# Designing a minibinder against PRTRC system protein C

Target, PRTRC system protein C: MSLTVQQLTREFIYNGMTLMDPGPAFSTDQVRDMYTAQYPELTTATVDGPVHNGTVMRYTFVRAAGAKGCHA

Starting binder: SLFNVAVVTRPTIDEKKKILTDRIELTVNGKTATFTKEVKFKPGKPVAVEVEWNPDPDDPDVKVKFEQPYLVTDN

Computed backbone of the complex, before any changes:
Amino acid sequence: MSLTVQQLTREFIYNGMTLMDPGPAFSTDQVRDMYTAQYPELTTATVDGPVHNGTVMRYTFVRAAGAKGCHA
Amino acid sequence: SLFNVAVVTRPTIDEKKKILTDRIELTVNGKTATFTKEVKFKPGKPVAVEVEWNPDPDDPDVKVKFEQPYLVTDN
Repeated sequence: MSLTVQQLTREFIYNGMTLMDPGPAFSTDQVRDMYTAQYPELTTATVDGPVHNGTVMRYTFVRAAGAKGCHA
Repeated sequence: SLFNVAVVTRPTIDEKKKILTDRIELTVNGKTATFTKEVKFKPGKPVAVEVEWNPDPDDPDVKVKFEQPYLVTDN
């Protein structure tokens, strides 16, 4: 039995946009916090995911993930 | 910006125990520390190792939360 280890790449998505990963020294929460300077609504956003595709871990920043009870 | 970060990781696995051990060397603004982190894994499911390190206790904005996801596969 032989196992292999593969290092995954992170991908951050907000509002259909791919945001640059500032590097592995930053957690997903820290990445969201860094982008609040450009997108202040991310202050209350949740990090959805990850969804992996063999080589990529995709994280999606979602504004107030259902907690506010937005109408239909 | 206010700090430079370099990371060196050396992941190894114990196939019997299903433990991934990652030896992590972080360099932040010329200051280097080495960490060893263990995480249990299941083949085919991503796991992540995490390190928190505050190289400058007078500046909490330089607190590093290193996170590296890995996938261990049976092939």

All structures and binding effects here are computed, not measured, and may be mistaken.

## Trial 1

Problem: The parent, meaning the best design so far, is initially the starting binder. Its Ile13, in strand 1, rests against target Leu3 and Val5. Is p.Ile13Leu predicted to favour or disfavour binding?

Solution: It is predicted to do neither, so the parent stays. Leucine meets the same two residues, suggesting that either hydrophobic shape fits in this setting. Binder Val7 also picks up target Pro24, and binder Val72 reaches target Val5.

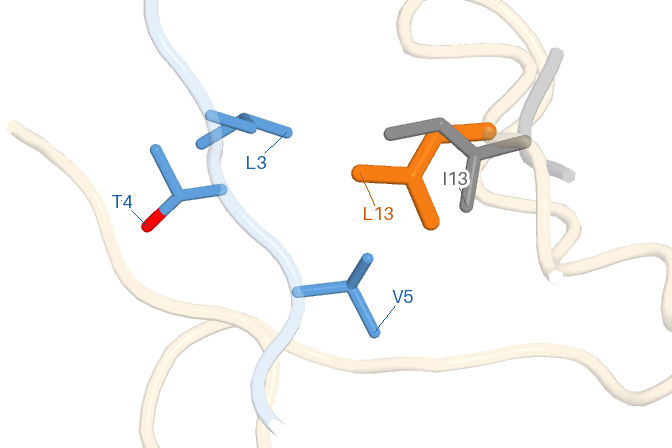
The p.Ile13Leu site, with the old side chain in gray, the new one in orange, and target Leu3, Thr4 and Val5 in blue. Only one of the repeated predictions is pictured each time, with dashes for its possible hydrogen bonds; only those that persist from model to model count as bonds in the text.

## Trial 2

Problem: Binder Lys63 lies in a loop with no lasting target contact. Could p.Lys63Phe give the binder a tighter hold?

Solution: No, the predicted hold stays similar, and lysine remains. The aromatic ring finds no steady partner either, so it probably buries little target surface.

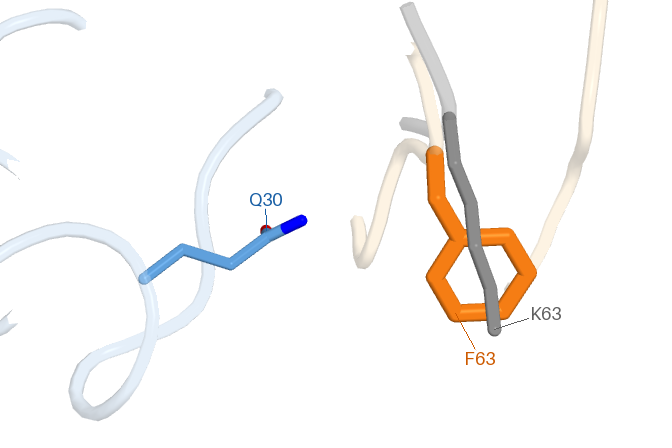
The p.Lys63Phe mutation, shown with target Gln30.

## Trial 3

Problem: Binder Asp74, at the end of strand 5, touches target Leu3. Does p.Asp74Glu bring about stronger binding than the parent's?

Solution: No; computed binding is about level with the parent, which is kept. The longer acid still touches Leu3. Binder Lys65 leaves target Gln30 and binder Thr73 loses a side-chain hydrogen bond to target Thr4, at no evident cost.

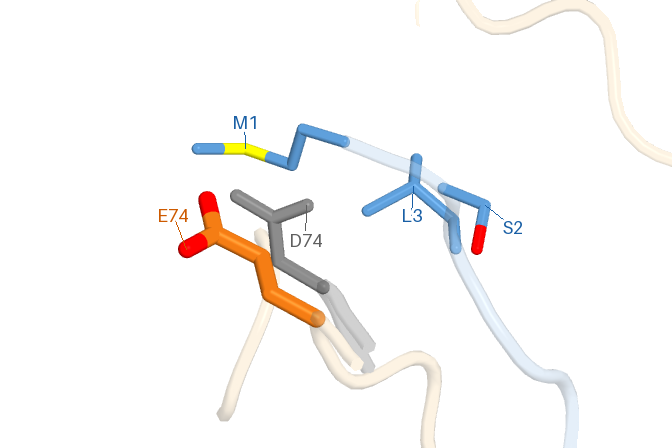
The p.Asp74Glu mutation beside target Met1, Ser2 and Leu3.

## Trial 4

Problem: Binder Val72, in strand 5, sits against target Leu3. Does p.Val72Trp favour or disfavour binding?

Solution: It disfavours predicted binding and is dropped. The variant cannot be placed reliably on the target, so its contacts are unknown. Tryptophan may be too bulky for a site that accommodates compact valine.

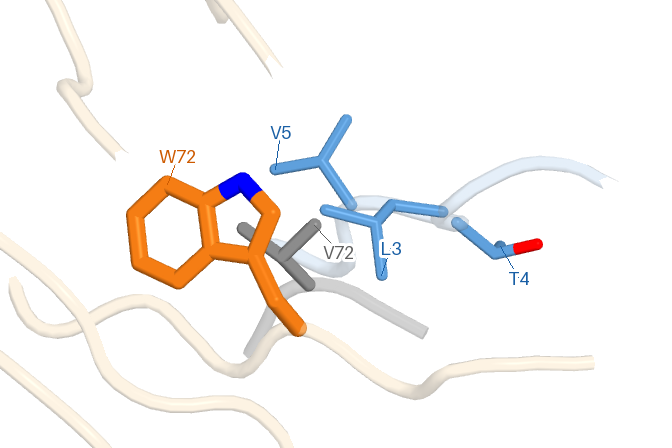
The p.Val72Trp mutation with target Leu3, Thr4 and Val5.

## Trial 5

Problem: The binder's terminal Asn75 forms a backbone-to-backbone hydrogen bond with target Ser2. Could p.Asn75Thr tighten the hold?

Solution: No, the modelled hold is much the same, and the parent stands. Threonine keeps that bond, as is reasonable for an interaction that uses no side-chain atoms. Elsewhere, binder Lys65 parts from target Gln30, and binder Glu67 loses its backbone bond to target Pro24.

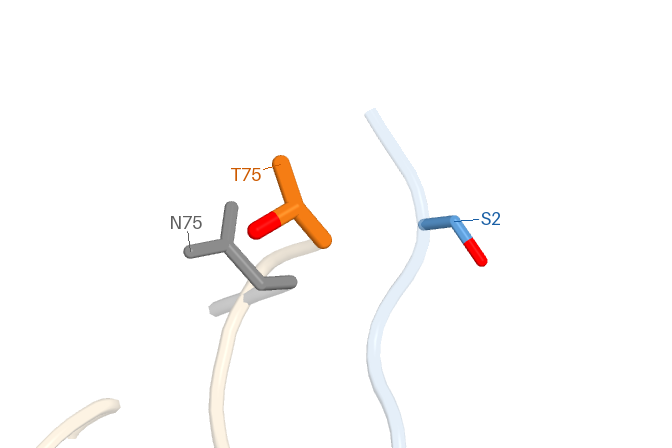
The p.Asn75Thr mutation next to target Ser2.

## Trial 6

Problem: Binder Glu67, in strand 5, makes a salt bridge with target Arg10 and a backbone hydrogen bond with target Pro24. Does p.Glu67Gln produce stronger binding than the parent's?

Solution: Yes, much stronger binding is predicted, and this variant becomes the parent. The neutral amide hydrogen-bonds to Arg10, and the backbone bond survives. Binder Val7 and Val72 gain contacts with target Pro24 and Val5 respectively, and binder Asn75 hydrogen-bonds to target Thr4. Glutamine can donate as well as accept hydrogen bonds and is easier to remove from water than glutamate, which may outweigh the lost salt bridge.

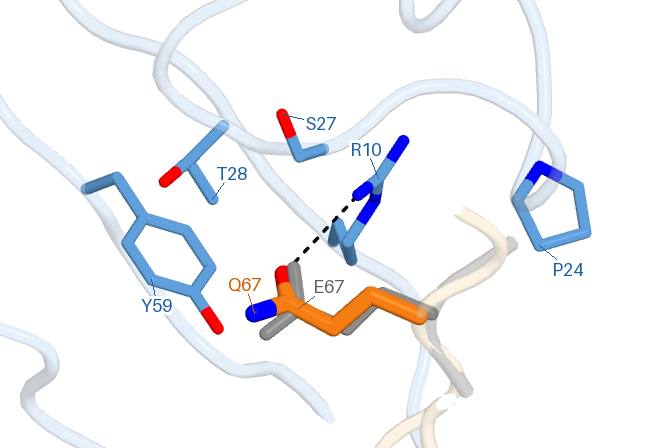
The p.Glu67Gln mutation among target Arg10, Pro24, Ser27, Thr28 and Tyr59.

## Trial 7

Problem: In the new parent, binder Ile13 leans on target Leu3. Does p.Ile13Leu favour or disfavour binding in this setting?

Solution: It disfavours computed binding, so isoleucine stays. Leucine touches target Leu3 and Val5, and binder Lys65 gains target Ser27, while binder Glu15 loses target Ser2. These shifts do not clearly explain the decline, but comparison with trial 1 suggests that a mutation's effect depends on the rest of the sequence.

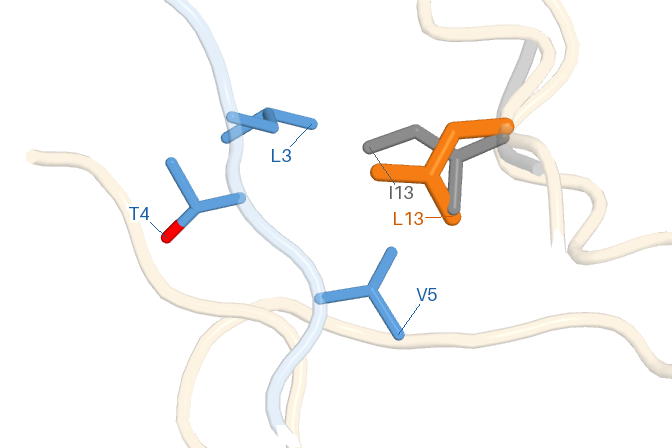
The p.Ile13Leu mutation with target Leu3, Thr4 and Val5.

## Trial 8

Problem: Binder Leu71, in strand 5, pairs its backbone with target Gln6 and nestles against target Leu8, His52 and Gly54. Could p.Leu71His give a tighter hold?

Solution: No, a far looser hold is predicted, and leucine is retained. No dependable bound arrangement emerges. A polar, flat ring is probably a poor substitute for leucine's hydrophobic packing.

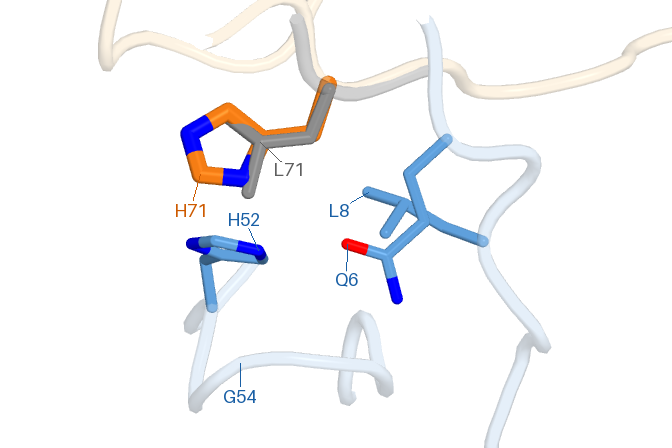
The p.Leu71His mutation among target Gln6, Leu8, His52 and Gly54.

## Trial 9

Problem: Binder Gln68, in strand 5, lies against target Gln7 and hydrogen-bonds both to it and to the backbone of target Leu8. Does p.Gln68Tyr strengthen binding relative to the parent?

Solution: No, predicted binding weakens, and the mutation is discarded. Tyrosine contacts target Gln7 and Pro24 but makes neither hydrogen bond, and binder Gln67 loses its bond to target Arg10. Ring packing apparently cannot replace the amide's polar interactions.

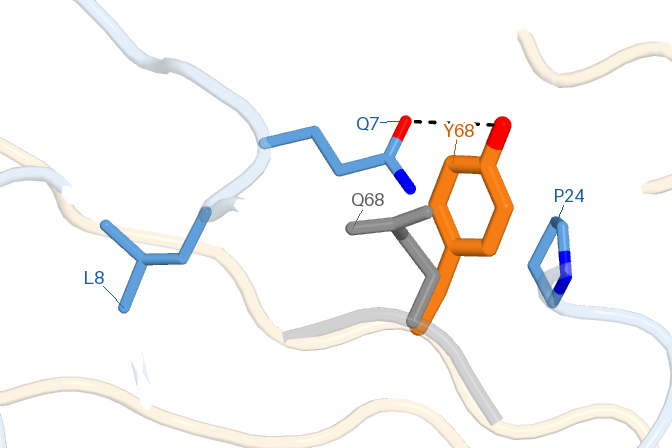
The p.Gln68Tyr mutation with target Gln7, Leu8 and Pro24.

## Trial 10

Problem: Binder Val7, in strand 1, touches target Pro24. Is p.Val7Phe favourable or unfavourable for binding?

Solution: It is predicted to be unfavourable, so valine stays. Phenylalanine still meets Pro24, and binder Lys65 gains target Ser27. The contacts give no clear cause, though the larger ring finds no extra partner and may fit awkwardly.

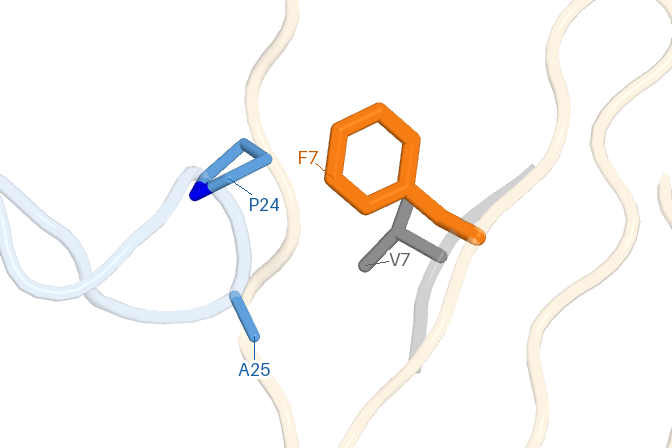
The p.Val7Phe mutation near target Pro24 and Ala25.

## Trial 11

Problem: Binder Gln68 still hydrogen-bonds to target Gln7 and the target's Leu8 backbone. Could p.Gln68Phe give the binder a firmer grip?

Solution: No, the modelled grip is far looser, and glutamine is kept. Phenylalanine only grazes target Gln7 and Pro24. Binder Val7 loses target Pro24, while target Ala25 loses its packing with binder Val64 and its backbone bond with binder Lys65. Both aromatic replacements fare poorly, which points to a preference for the slimmer, hydrogen-bonding amide.

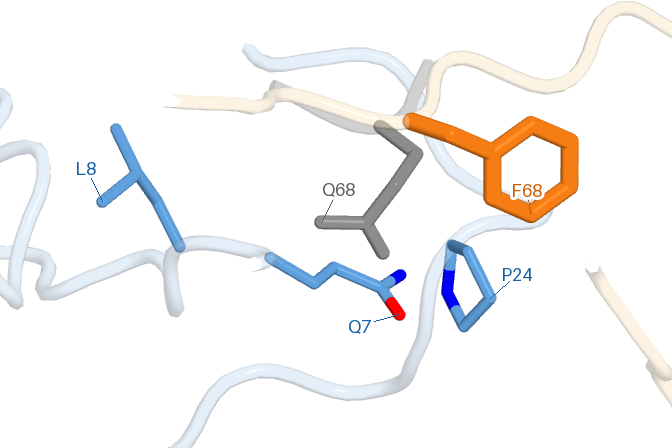
The p.Gln68Phe mutation with target Gln7, Leu8 and Pro24.

## Trial 12

Problem: Binder Pro43, in a loop, contacts target Leu3. Does p.Pro43Lys bring about stronger binding than the parent's?

Solution: Yes, stronger binding is computed, and the mutation joins p.Glu67Gln in the parent. Lysine also contacts Leu3, while binder Asp74 eases away from it and binder Asn75 loses its bond to target Thr4. The contacts do not explain the gain; perhaps the loop settles better without rigid proline.

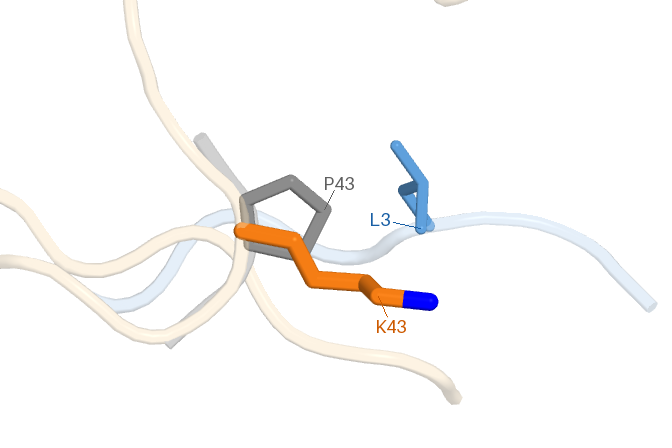
The p.Pro43Lys mutation beside target Leu3.

## Trial 13

Problem: Binder Glu38, in strand 3, has no regular partner on the target. Does p.Glu38Thr favour or disfavour binding?

Solution: It strongly disfavours predicted binding and is not adopted. The variant's position on the target is uncertain, so contacts offer no explanation. Glutamate might help to maintain the binder's own fold.

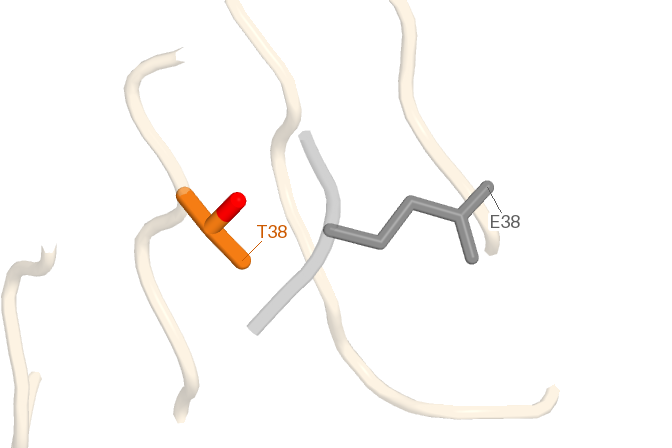
The p.Glu38Thr variant laid onto the parent's pose, with no target residue close enough to draw.

## Trial 14

Problem: Binder Lys65, in strand 5, hydrogen-bonds through its backbone to target Ala25, Ser27 and Gln30, and lies against the latter two. Could p.Lys65Tyr tighten the hold?

Solution: No, a much looser hold is expected, and lysine stays. Tyrosine keeps only the packing against Ser27. Binder Val5 gains target Ala25, but binder Val7, Lys63 and Val64 all lose contacts in this region. The stiff ring may push the backbone out of hydrogen-bonding position.

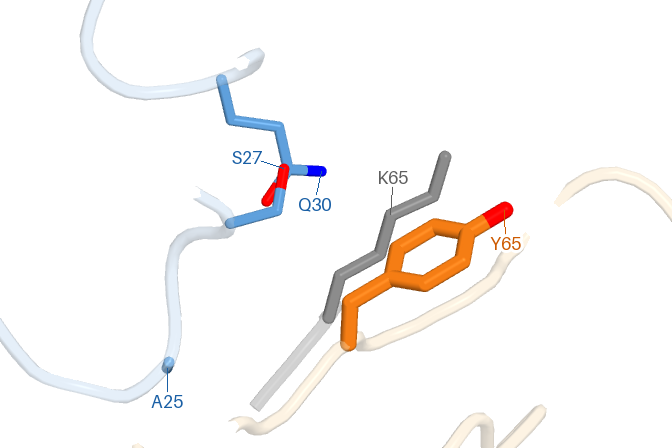
The p.Lys65Tyr mutation with target Ala25, Ser27 and Gln30.

## Trial 15

Problem: Binder Asp74 now only brushes target Ser2, Leu3 and Thr4. Does p.Asp74Glu yield stronger binding than this parent's?

Solution: No; predicted binding roughly matches, and aspartate remains. Glutamate reaches target Leu3, while binder Glu15 loses target Ser2. As in trial 3, the length of this acid seems to matter little.

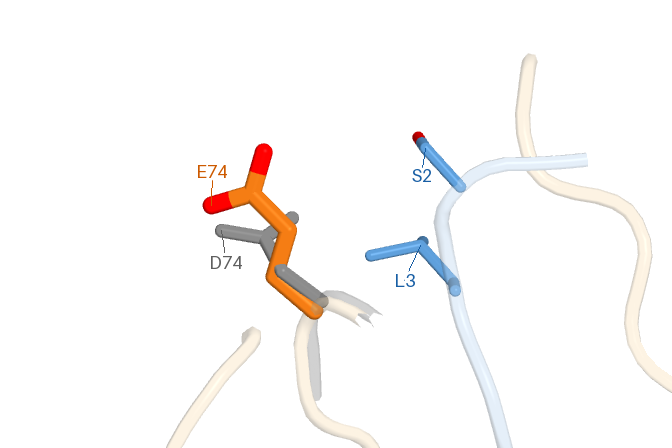
The p.Asp74Glu mutation beside target Ser2 and Leu3.

## Trial 16

Problem: Binder Ala48, in strand 4, makes no persistent target contact. Does p.Ala48Thr favour or disfavour binding?

Solution: It strongly favours predicted binding and is carried into the parent. Threonine has no steady target contact either, so the interface does not account for the gain. Its β-branched side chain suits strands and may stabilise the binder's sheet.

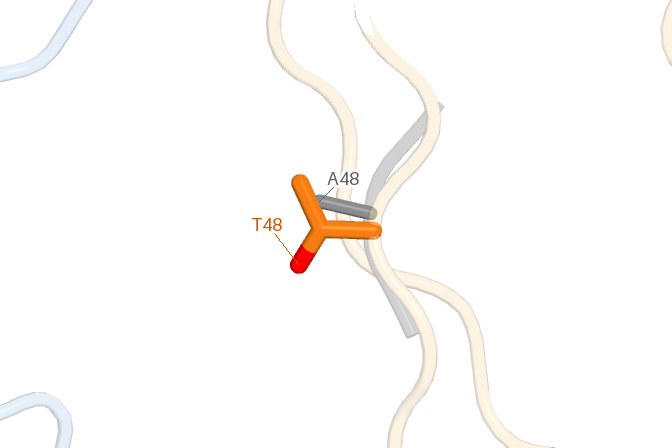
The p.Ala48Thr site, with no target residue near enough to show.

## Trial 17

Problem: Binder Glu50, also in strand 4, lacks a steady target partner. Could p.Glu50Val give a tighter hold?

Solution: No, the computed hold stays similar, and the parent is unchanged. Valine likewise finds no partner, so adding a strand-friendly residue is evidently not enough in itself. Binder Gln67 switches its hydrogen bond from target Arg10 to target Tyr59, hinting that the Arg10 bond is replaceable.

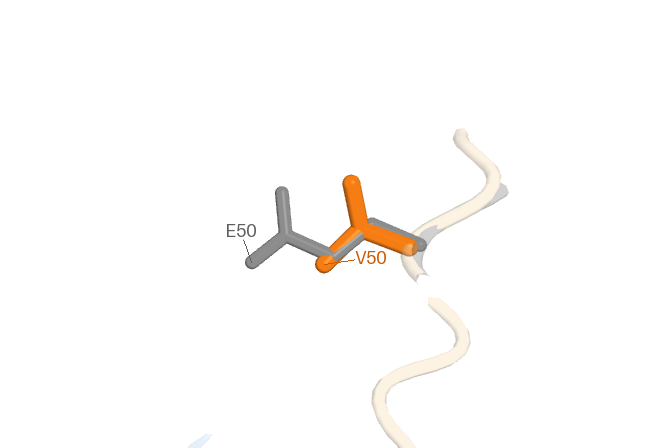
The p.Glu50Val site, with no target residue within drawing range.

## Trial 18

Problem: Binder Lys63 now hydrogen-bonds through its backbone to target Gln30. Does p.Lys63Asn lead to stronger binding than the parent's?

Solution: No; modelled binding is about equal, so lysine is kept. Asparagine makes the same backbone bond. Together with trial 2, this suggests that the side chain contributes little here.

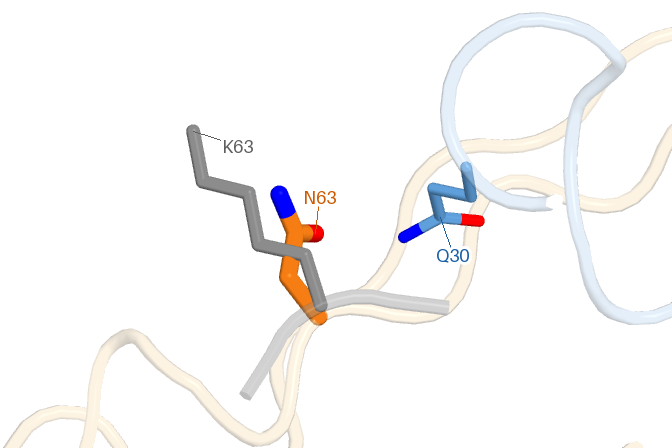
The p.Lys63Asn mutation next to target Gln30.

## Trial 19

Problem: Binder Thr9, in strand 1, makes only glancing contact with target Gln7. Does p.Thr9Leu favour or disfavour binding?

Solution: It disfavours predicted binding and is left out. Leucine's contact with Gln7 is just as marginal, leaving the decline unexplained. Losing threonine's preference for strands is one possible cause.

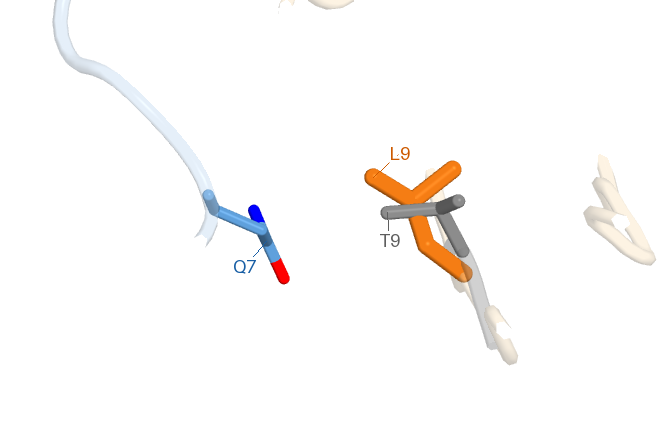
The p.Thr9Leu mutation near target Gln7.

## The resulting design

The best design carries p.Glu67Gln, p.Pro43Lys and p.Ala48Thr. It is predicted to bind far better than the starting binder, and its interface is modelled with confidence.

Final binder: SLFNVAVVTRPTIDEKKKILTDRIELTVNGKTATFTKEVKFKKGKPVTVEVEWNPDPDDPDVKVKFQQPYLVTDN

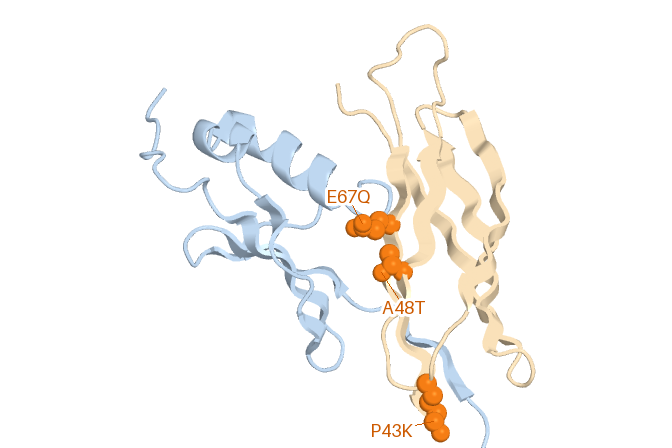
The whole final complex, with the target in pale blue, the binder in pale orange and the side chains that differ from the start as orange spheres.

## What this target wants from a binder

The predictions favour an interface built on binder strand 5 and its backbone hydrogen bonds. Binder Pro69, Leu71, Thr73 and the terminal Asn75 pair with target Leu8, Gln6, Thr4 and Ser2 respectively, while binder Lys65 and Gln67 bond to the target loop from Pro24 to Ser27. Here the favoured side chains are neutral amides at binder positions 67 and 68 and flexible lysine at 65.

Around these bonds, the models favour moderately sized hydrophobic residues: binder Val7 on target Pro24 and Ala25, binder Ile13 and Val72 on target Leu3, and binder Leu71 on target Leu8 and His52. They also prefer binder Thr9, Glu38, Lys43 and Thr48, for reasons the contacts leave open. Binder positions 50, 63, 74 and 75 tolerate the replacements tried.

The predictions argue against the large aromatic side chains tried at binder positions 7, 65, 68 and 72, against histidine at 71, and against assuming that a residue without target contacts is free to change.